The target was a YhbY family RNA-binding protein from Planctomycetota. Its binding site was a largely helical surface, rich in charged side chains and bordered by loops.

Target sequence: MLDGKTARALRARANRLDAALTVGDGEPSESVLRHVSAVLDAQELVKVRVSTDDRDACHRVAAQLAENLGCELVQVVGRVAVLYRGATGGSAQPSAAS

Starting antibody Fv: VH: QVQLQQSDAELVKPGASVKISCKASGYINPYYIMHWVKQKPEQGLEWIGYIIYSYGYTKYNEKFKGKATLTADKSSSTAYMQLNSLTSEDSAVYFCKMNPYLYWGQGTTLTVSS VL: DIVMTQSQKFMSTSLGNRVSVTCKASQNVDFLIAWFQQKPGQSPKTLIYSGRYRASGVPDRFTGSGSGTDFTLTINNVQSEDLAEYFCQQTISDTRTFGGGTKLEIK

A model of the two together, with the target as the first chain:
């Protein structure tokens, strides 16, 4: 999990972004995963809209994207998943106080 | 910081069932995925399936359909794997694993013996 | 299923050396591969995800490279604590598959 300061900064950046792509509410195909991965490589922080009326399906697709792509699920707002994958780093460890 | 604590080793007879638990310490995003992985001695790792913690959506490796059943109790932050109709081929160490935080449980050794 | 092949089951090296553990996918998996380290008697530990991102707490002497079908985990300046088995895994398919593993011995 991202630390709270990093997560807040990423959410603030995401507020200024438009959704980069839209995906369906089925299980993400390999084709969809390749496409989202390429956009993450280019942009690091990406909004993905899930085309669905079902909130649970949106959260499932967001979880599946993050899991398959090895990225952080920063948040889900409405039907939009905010994904983050840094270019050179892994997940931050908690500070020494952890 | 999230840690995964699995239930203790099991020694069971053929034909029995066993339920292995994996408890997460700390807060977990309810839509994160818990995977289960099998490792036999001298063999590689084999993916069993996953469950989305919050509402029980599951996906299984075809090899384990009917063998494994994945459940979760979100109120206790615990995922479970039940293995049915045990045979000696089910003797292995079983791990739970949560991505994207890259956490692995400590493993649960299952021995199926007469 | 996507088959992940680690052709070297065993490798031996000396402290301070550089070693490369290889992994080949039966089809294009882009960068969507993870590397794990398993020390004797321990659970696996994630080293690299998405082909080249180090997990938190992993020393920078571990690097992942490659794309498509051919992947390499490189360990620079090998240390005694690197005695372990190393596995690759593809993550593009929900049916995850692992390589057979490579055991590294340190002399």
């Amino acid at each position: 999990m991202l630390d709270g300061k990093t997560a807040r900064a990423l959410r603030a950046r995401a507020n200024r972004l438009d959704a980069a792509l839209t995906v369906g509410d089925g299980e993400p195909s390999e084709s969809v995963l390749r496409h989202v991965s390429a956009v993450l490589d280019a942009q690091e922080l990406v909004k993905v809209r899930v085309s669905t009326d079902d909130r649970d399906a949106c959260h499932r697709v967001a979880a599946q994207l993050a899991e398959n792509l090895g990225c952080e699920l920063v948040q889900v707002v409405g039907r939009v998943a905010v994904l983050y994958r840094g270019a050179t780093g892994g997940s931050a460890q908690p500070s020494a106080a952890s | 910081q999230v840690q995964l604590q699995q239930s203790d080793a099991e020694l069971v007879k053929p034909g029995a069932s066993v339920k292995i638990s994996c408890k997460a310490s700390g807060y977990i995003n309810p839509y994160y995925i818990m995977h289960w992985v099998k490792q036999k001695p001298e063999q590689g790792l084999e993916w069993i399936g996953y469950i989305i913690y919050s509402y029980g959506y599951t996906k299984y490796n075809e090899k384990f359909k009917g063998k494994a059943t994945l459940t979760a109790d979100k109120s206790s932050s615990t995922a479970y794997m039940q293995l049915n109709s045990l045979t000696s081929e089910d003797s292995a160490v079983y791990f739970c694993k949560m991505n994207p935080y890259l956490y692995w449980g400590q493993g649960t050794t299952l021995t199926v013996s007469s | 299923d996507i088959v992940m092949t680690q052709s070297q089951k065993f490798m031996s090296t000396s402290l301070g050396n550089r070693v490369s553990v290889t992994c080949k996918a039966s089809q294009n998996v882009d960068f969507l591969i993870a590397w794990f380290q398993q020390k004797p008697g321990q659970s696996p530990k994630t080293l690299i995800y998405s082909g080249r991102y180090r997990a938190s707490g992993v020393p920078d002497r571990f690097t992942g490279s490659g794309s498509g079908t051919d992947f390499t985990l490189t360990i620079n300046n090998v240390q005694s604590e690197d005695l372990a088995e190393y596995f690759c895994q593809q993550t593009i398919s929900d049916t995850r598959t692992f390589g057979g593993g490579t055991k590294l011995e340190i002399k």

Binder residues carry H: for the heavy chain or L: for the light chain and are numbered sequentially along each; target residues have no prefix. All structures and binding effects here were predicted by computation, and none is an experimental finding. Each mutant was built on the incumbent, the best design so far, and its mutations were kept only if it took the incumbent's place.

## Mutant 1

The predicted binding call for Y to L at position H:101, L to G at L:32 and R to N at L:52 was a loss. The smaller residues gave up, respectively, packing on M1, packing on L69 and a salt bridge to D41. The binder shifted, plausibly for want of these anchors.

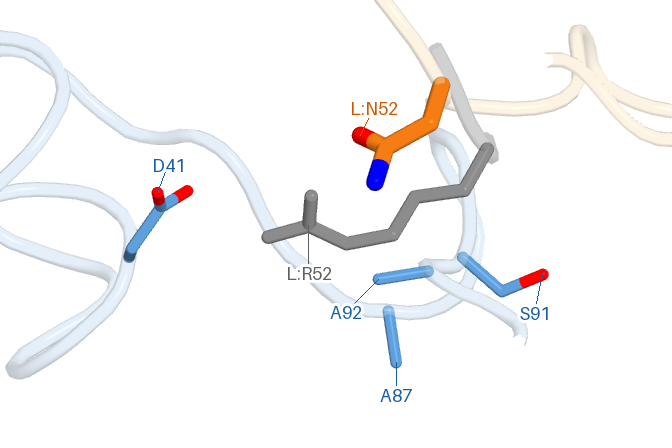
R to N at L:52 near D41 and A87, with the old side chain gray, the new one orange and target residues blue. In every panel, a dashed line is a polar contact in that particular model; the text follows the consensus of the predictions, so the two can differ.

## Mutant 2

With R to Y at position L:52 and R to H at L:54 in place, predicted binding was far weaker than the incumbent's. The D41 salt bridge and a backbone hydrogen bond to G90 gave way to loop packing in a shifted pose, apparently a poor substitute for polar pairing.

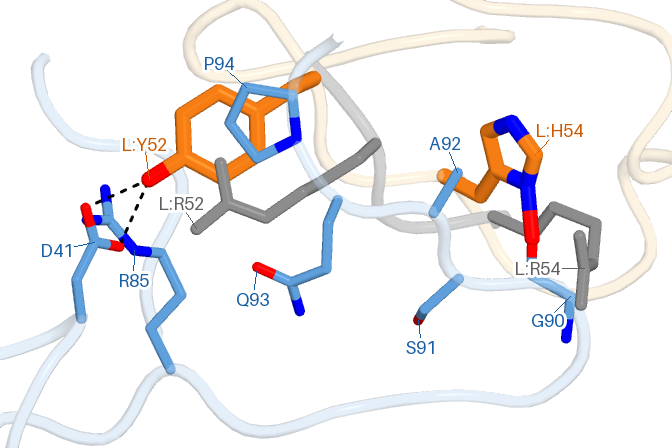
R to Y at L:52 and R to H at L:54, with D41, G90 and Q93.

## Mutant 3

Following I to V at position H:52, D to N at L:30 and R to G at L:54, the binder was predicted to bind more weakly. Valine fell short of R60, and neutral asparagine lost the R34 salt bridge. The pose moved, separating H:H35 from E67.

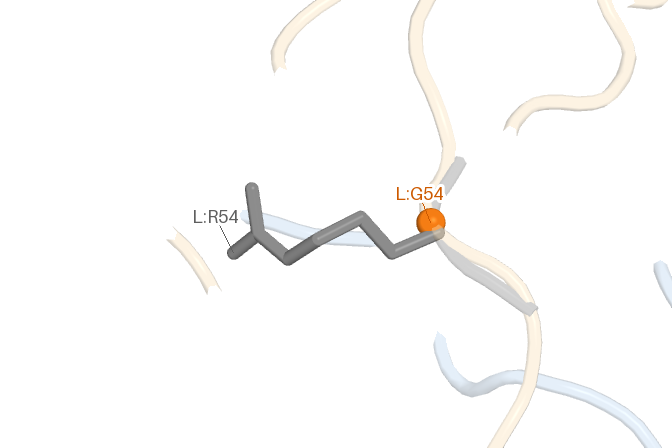
R to G at L:54, with the old binder overlaid on the new pose and no target residue near enough to draw.

## Mutant 4

Y to W at position H:32, I to V at H:33 and I to M at H:52, when placed in the incumbent, shifted predicted binding very unfavorably. The isoleucines had covered R60, A63, Q64 and E67 along one helix. No reliable pose emerged, leaving the cause unclear.

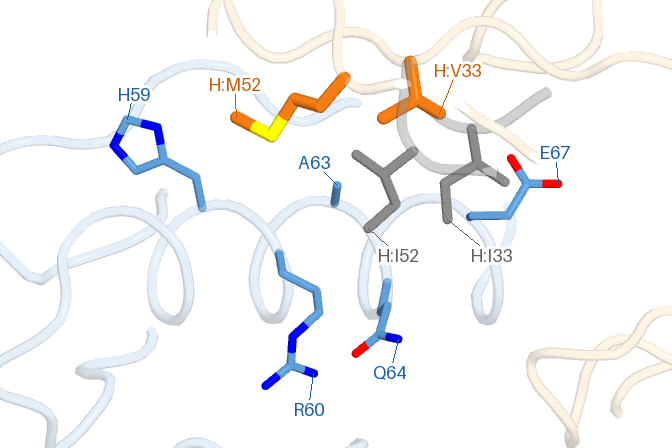
I to V at H:33 and I to M at H:52, beside R60, A63 and Q64.

## Mutant 5

The computed call for N to H at position H:99, Y to H at L:53 and S to L at L:93 was a large loss. H:N99 had hydrogen-bonded to E67, and L:Y53 had rested against R85, G86 and A87. A ring may have crowded E67, but the complex was too uncertain to tell.

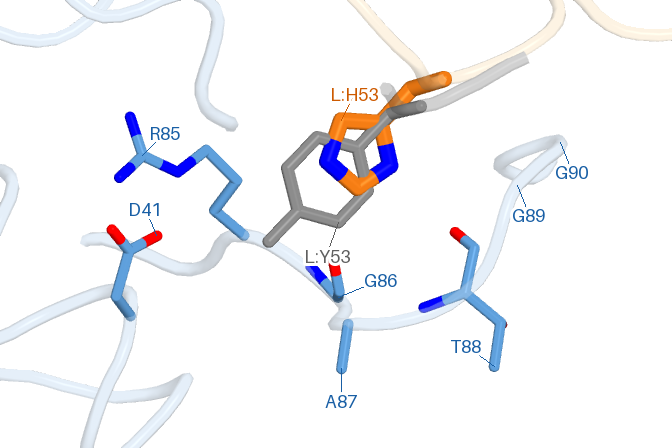
Y to H at L:53, near R85, G86 and A87.

## Mutant 6

With Y to L at position L:49 and Y to R at L:53 in place, modelled binding was stronger, and this mutant became the incumbent. The framework leucine only grazed G70, while arginine kept the packing on R85 but not G86 or A87. These reduced contacts did not explain the gain, though nearby E72 may have favored a positive charge.

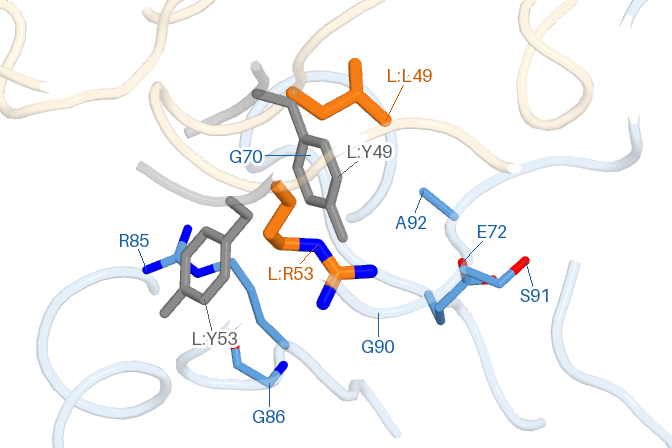
Y to L at L:49 and Y to R at L:53, with G70, E72 and R85.

## Mutant 7

Following I to F at position H:33, N to G at H:99 and P to Y at H:100, predicted binding weakened. Phenylalanine added contact with E67, and tyrosine reached E72 and L73. However, glycine surrendered the E67 hydrogen bond and L:T91 lost its backbone bond to N68, which may have outweighed the additions.

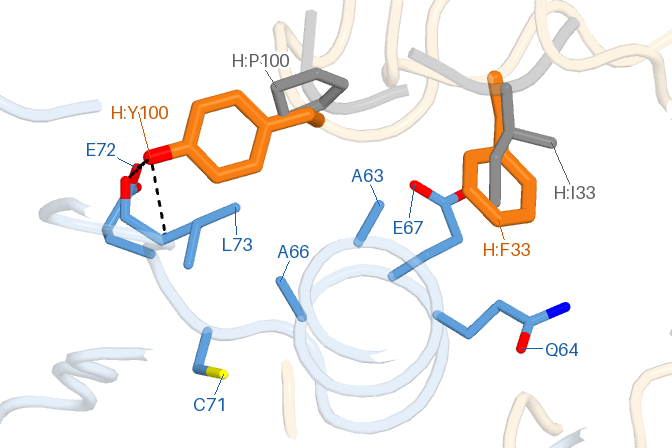
I to F at H:33 and P to Y at H:100, beside E67, E72 and L73.

## Mutant 8

T to S at position L:91 and I to F at L:92, introduced into CDR-L3, moved computed binding sharply for the worse. Serine hydrogen-bonded to N68 without packing against it, and phenylalanine kept E30 but lost L33 and R34. The altered pose suggested that this loop helped seat the binder.

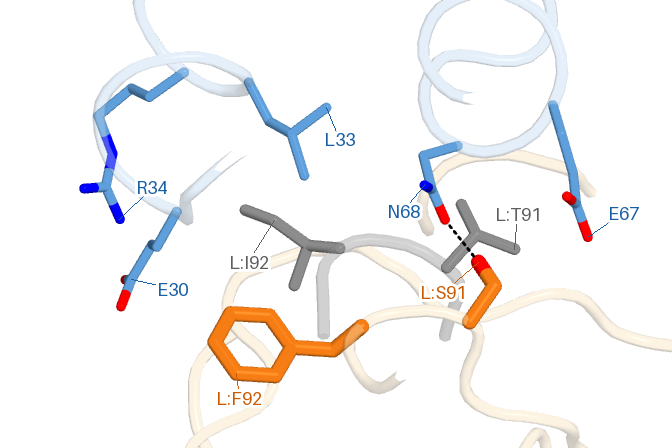
T to S at L:91 and I to F at L:92, with E30, R34 and N68.

## Mutant 9

The binding prediction for P to Y at position H:100 and I to F at L:92 was a loss. Tyrosine found A63 and A66, where proline had made no lasting contact. Yet L:92 lost L33 and the L:T91 backbone released N68, again hinting that disturbing CDR-L3 was costly.

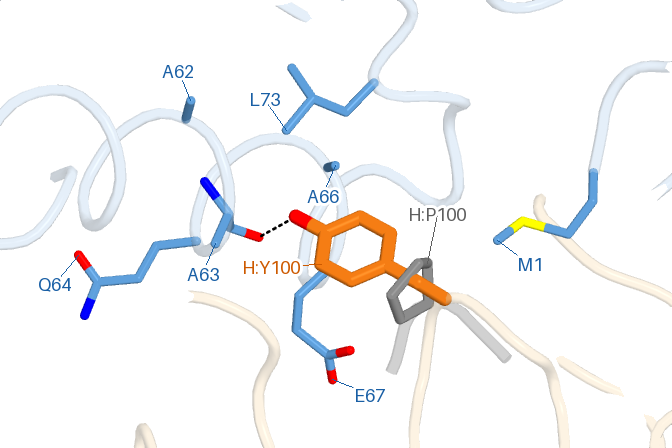
P to Y at H:100, near A63 and A66.

## Mutant 10

With I to F at position H:33, F to K at L:31 and L to M at L:32 in place, predicted binding was stronger, giving a new incumbent. Phenylalanine extended to E67, and flexible methionine spanned L33, N68 and L69. Lysine formed a salt bridge with D41, against which a neutral ring had merely rested. Together these apparently outweighed the lost bridges from L:D30 to R34 and L:R52 to D41.

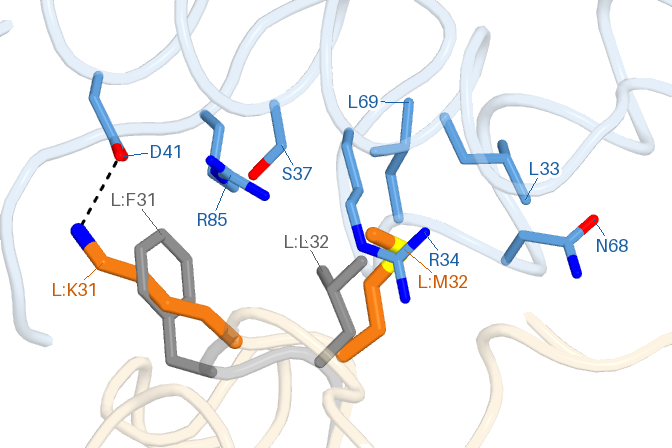
F to K at L:31 and L to M at L:32, with L33, D41 and L69.

## Mutant 11

Following D to E at position L:30, S to Y at L:50 and S to G at L:93, the binder was expected to bind far more weakly. Glutamate restored the R34 salt bridge, but tyrosine lost serine's hydrogen bonds to the L69 and G70 backbone. Its bulk may have driven the accompanying shift, which broke heavy-chain bonds to D56.

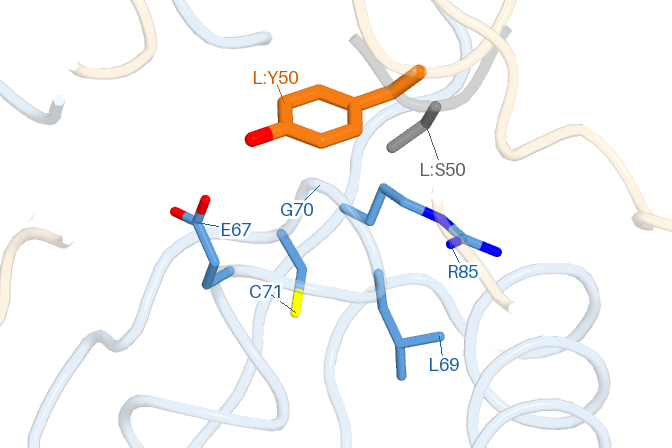
S to Y at L:50, beside L69 and G70.

## Mutant 12

F to Y at position H:33, N to K at H:99 and I to P at L:92, when placed in the incumbent, greatly worsened modelled binding. The replaced heavy-chain residues had both touched E67, and the isoleucine had met E30 and R34. The binder could not be placed with confidence, so contacts offered no explanation.

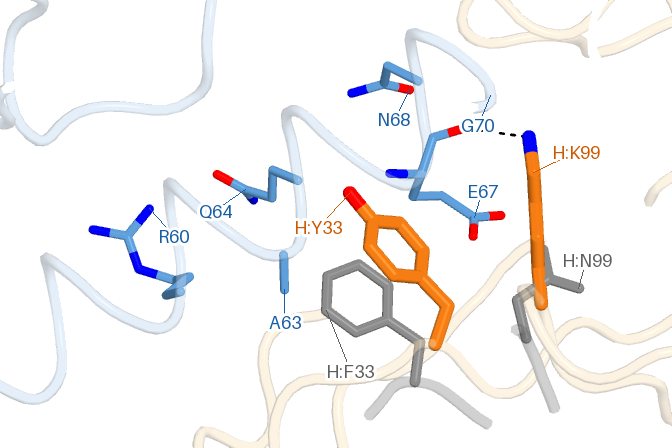
F to Y at H:33 and N to K at H:99, near Q64 and E67.

## Mutant 13

The predicted call for Y to N at position H:31, I to L at H:52 and S to T at L:50 was a loss. Asparagine hydrogen-bonded to H59 instead of D56, while leucine retained R60. Threonine lost serine's bonds to the target backbone despite keeping a hydroxyl, suggesting little room for its extra methyl.

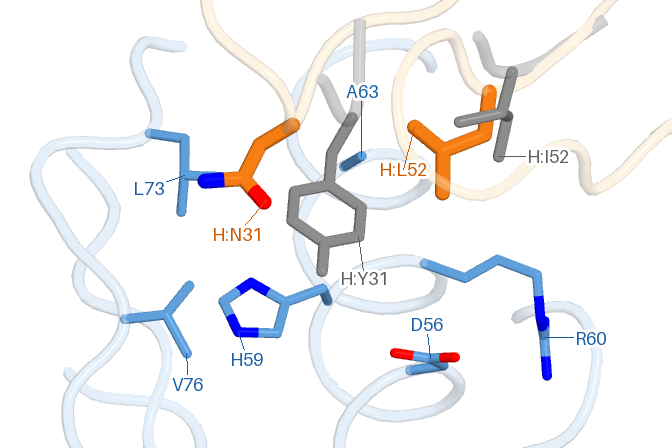
Y to N at H:31 and I to L at H:52, with D56, H59 and R60.

## Mutant 14

With L to Y at position L:49 and T to S at L:91 in place, computed binding was much weaker. Tyrosine, like leucine, only brushed G70. Serine preserved the hydrogen bonds to N68 but not the packing, and L:R53 lost its bonds to G70 and E72; either change could have contributed.

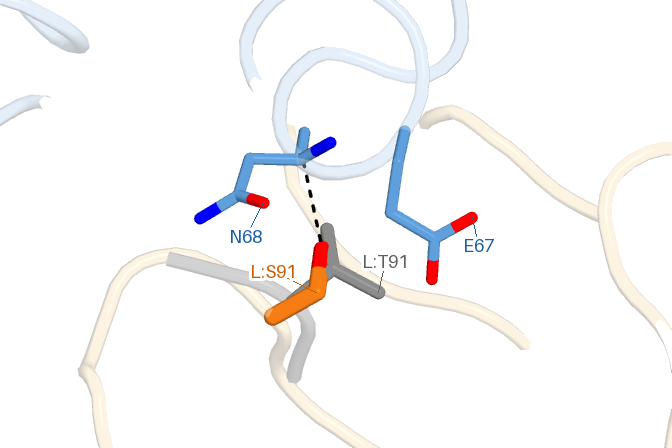
T to S at L:91, beside E67 and N68.

## Mutant 15

Following S to F at position L:50, R to P at L:54 and S to P at L:56, predicted binding fell steeply. Phenylalanine had no hydroxyl to offer the L69 and G70 backbone, and the prolines may have distorted CDR-L2. L:R53 lost its E72 salt bridge and sat near the like-charged R85.

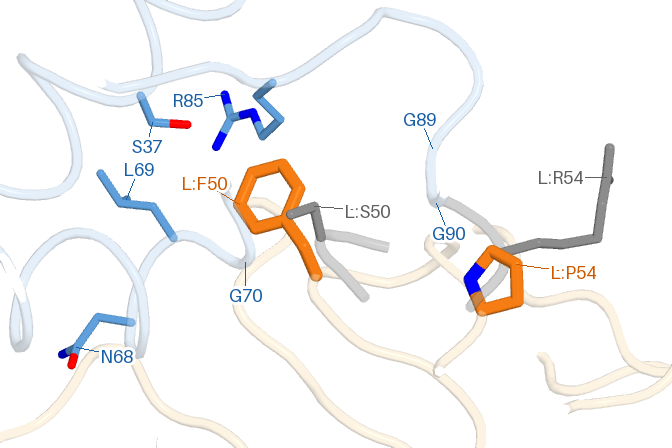
S to F at L:50 and R to P at L:54, with L69, R85 and G90.

## Mutant 16

Y to K at position H:50, P to Y at H:100 and I to F at L:92, added to the incumbent, shifted predicted binding favorably and were kept. Tyrosine hydrogen-bonded to E72 and the L73 backbone, while phenylalanine covered E30, L33 and R34. Hydrogen bonds from H:50 to Q64 and H:N99 to E67 disappeared.

The same aromatic pair had lost in mutant 9, but here L:T91 kept its hold on N68. The lysine, the mutations inherited from mutant 10, or both may have let the rings settle differently.

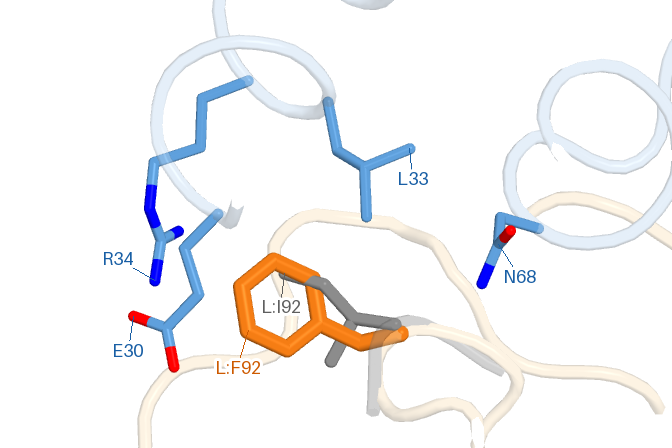
I to F at L:92, with E30, L33, R34 and N68.

## Mutant 17

The computed call for T to S at position L:91, D to Y at L:94 and R to F at L:96 was essentially no change, so the incumbent stayed. Serine this time retained its packing on N68, and tyrosine removed a like-charge pairing with E27. H:K50 took over the E67 salt bridge from L:96, perhaps offsetting the arginine's removal.

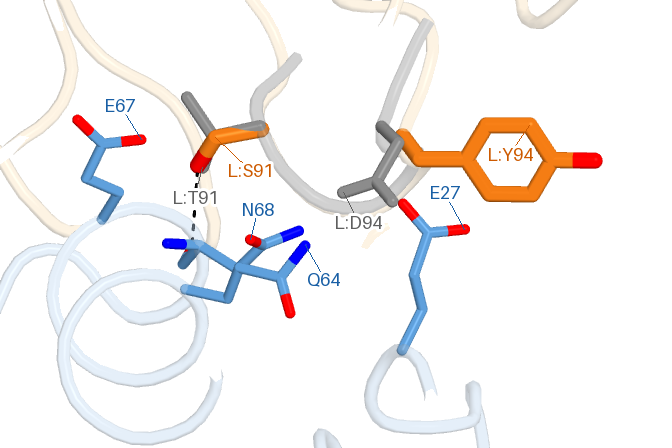
T to S at L:91 and D to Y at L:94, near E27 and N68.

## Mutant 18

With Y to D at position H:31 and Y to K at H:101 in place, predicted binding was about the same, and neither was kept. Aspartate hydrogen-bonded to H59 instead of D56, lysine left M1, and H:Y100 lost its hydrogen bonds. A new bond from L:R96 to N68 seemed only a partial explanation for the tie.

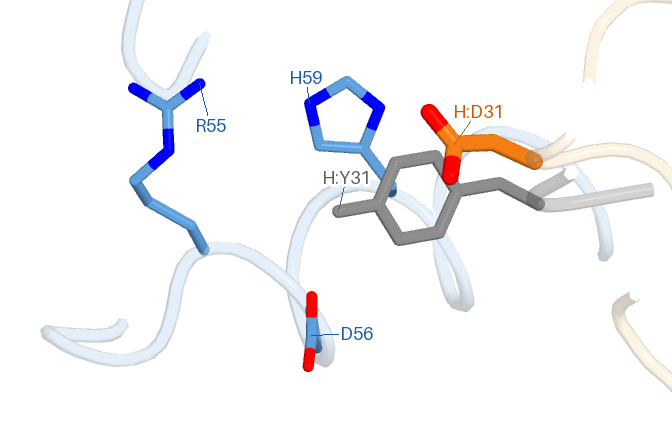
Y to D at H:31, beside R55, D56 and H59.

## The final design and the target's preferences

Mutant 16 was the best overall, combining its mutations with those of mutants 6 and 10. Its predicted binding was far better than the starting design's, with a confidently modelled interface.

Final sequence: VH: QVQLQQSDAELVKPGASVKISCKASGYINPYYFMHWVKQKPEQGLEWIGKIIYSYGYTKYNEKFKGKATLTADKSSSTAYMQLNSLTSEDSAVYFCKMNYYLYWGQGTTLTVSS VL: DIVMTQSQKFMSTSLGNRVSVTCKASQNVDKMIAWFQQKPGQSPKTLILSGRRRASGVPDRFTGSGSGTDFTLTINNVQSEDLAEYFCQQTFSDTRTFGGGTKLEIK

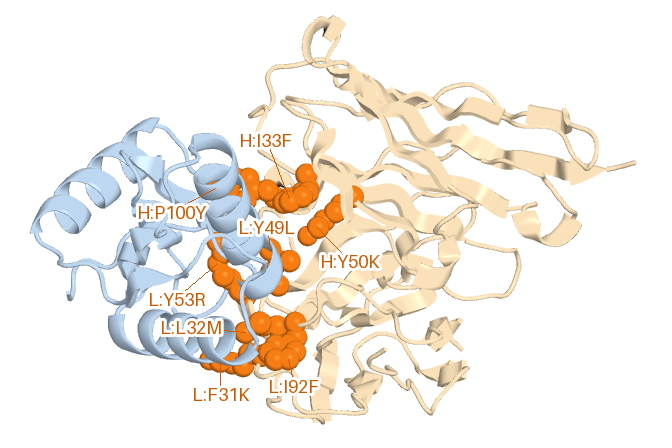
The final complex, with the target pale blue, the binder pale orange and side chains changed from the start as orange spheres.

The predictions favored a binder centered on E67 and N68, held by polar side chains at H:35 and L:91, with a positive partner for E67. Around these they favored broad packing: phenylalanine at H:33 and L:92, methionine at L:32, and tyrosine at H:100 reaching E72 and L73. Basic residues at L:31 and L:53 complemented D41 and E72. Because mutations came in groups, none earned sole credit, and the aromatic rings paid off only in some combinations.

The predictions also favored keeping a small serine at L:50 against the target backbone, asparagine at H:99 beside E67 and isoleucine at H:52 against R60, since every mutant replacing one of them lost ground. Serine at L:91 was tolerated only where packing on N68 survived. Above all, they disfavored extra contacts that came with a displaced pose or a looser hold on N68.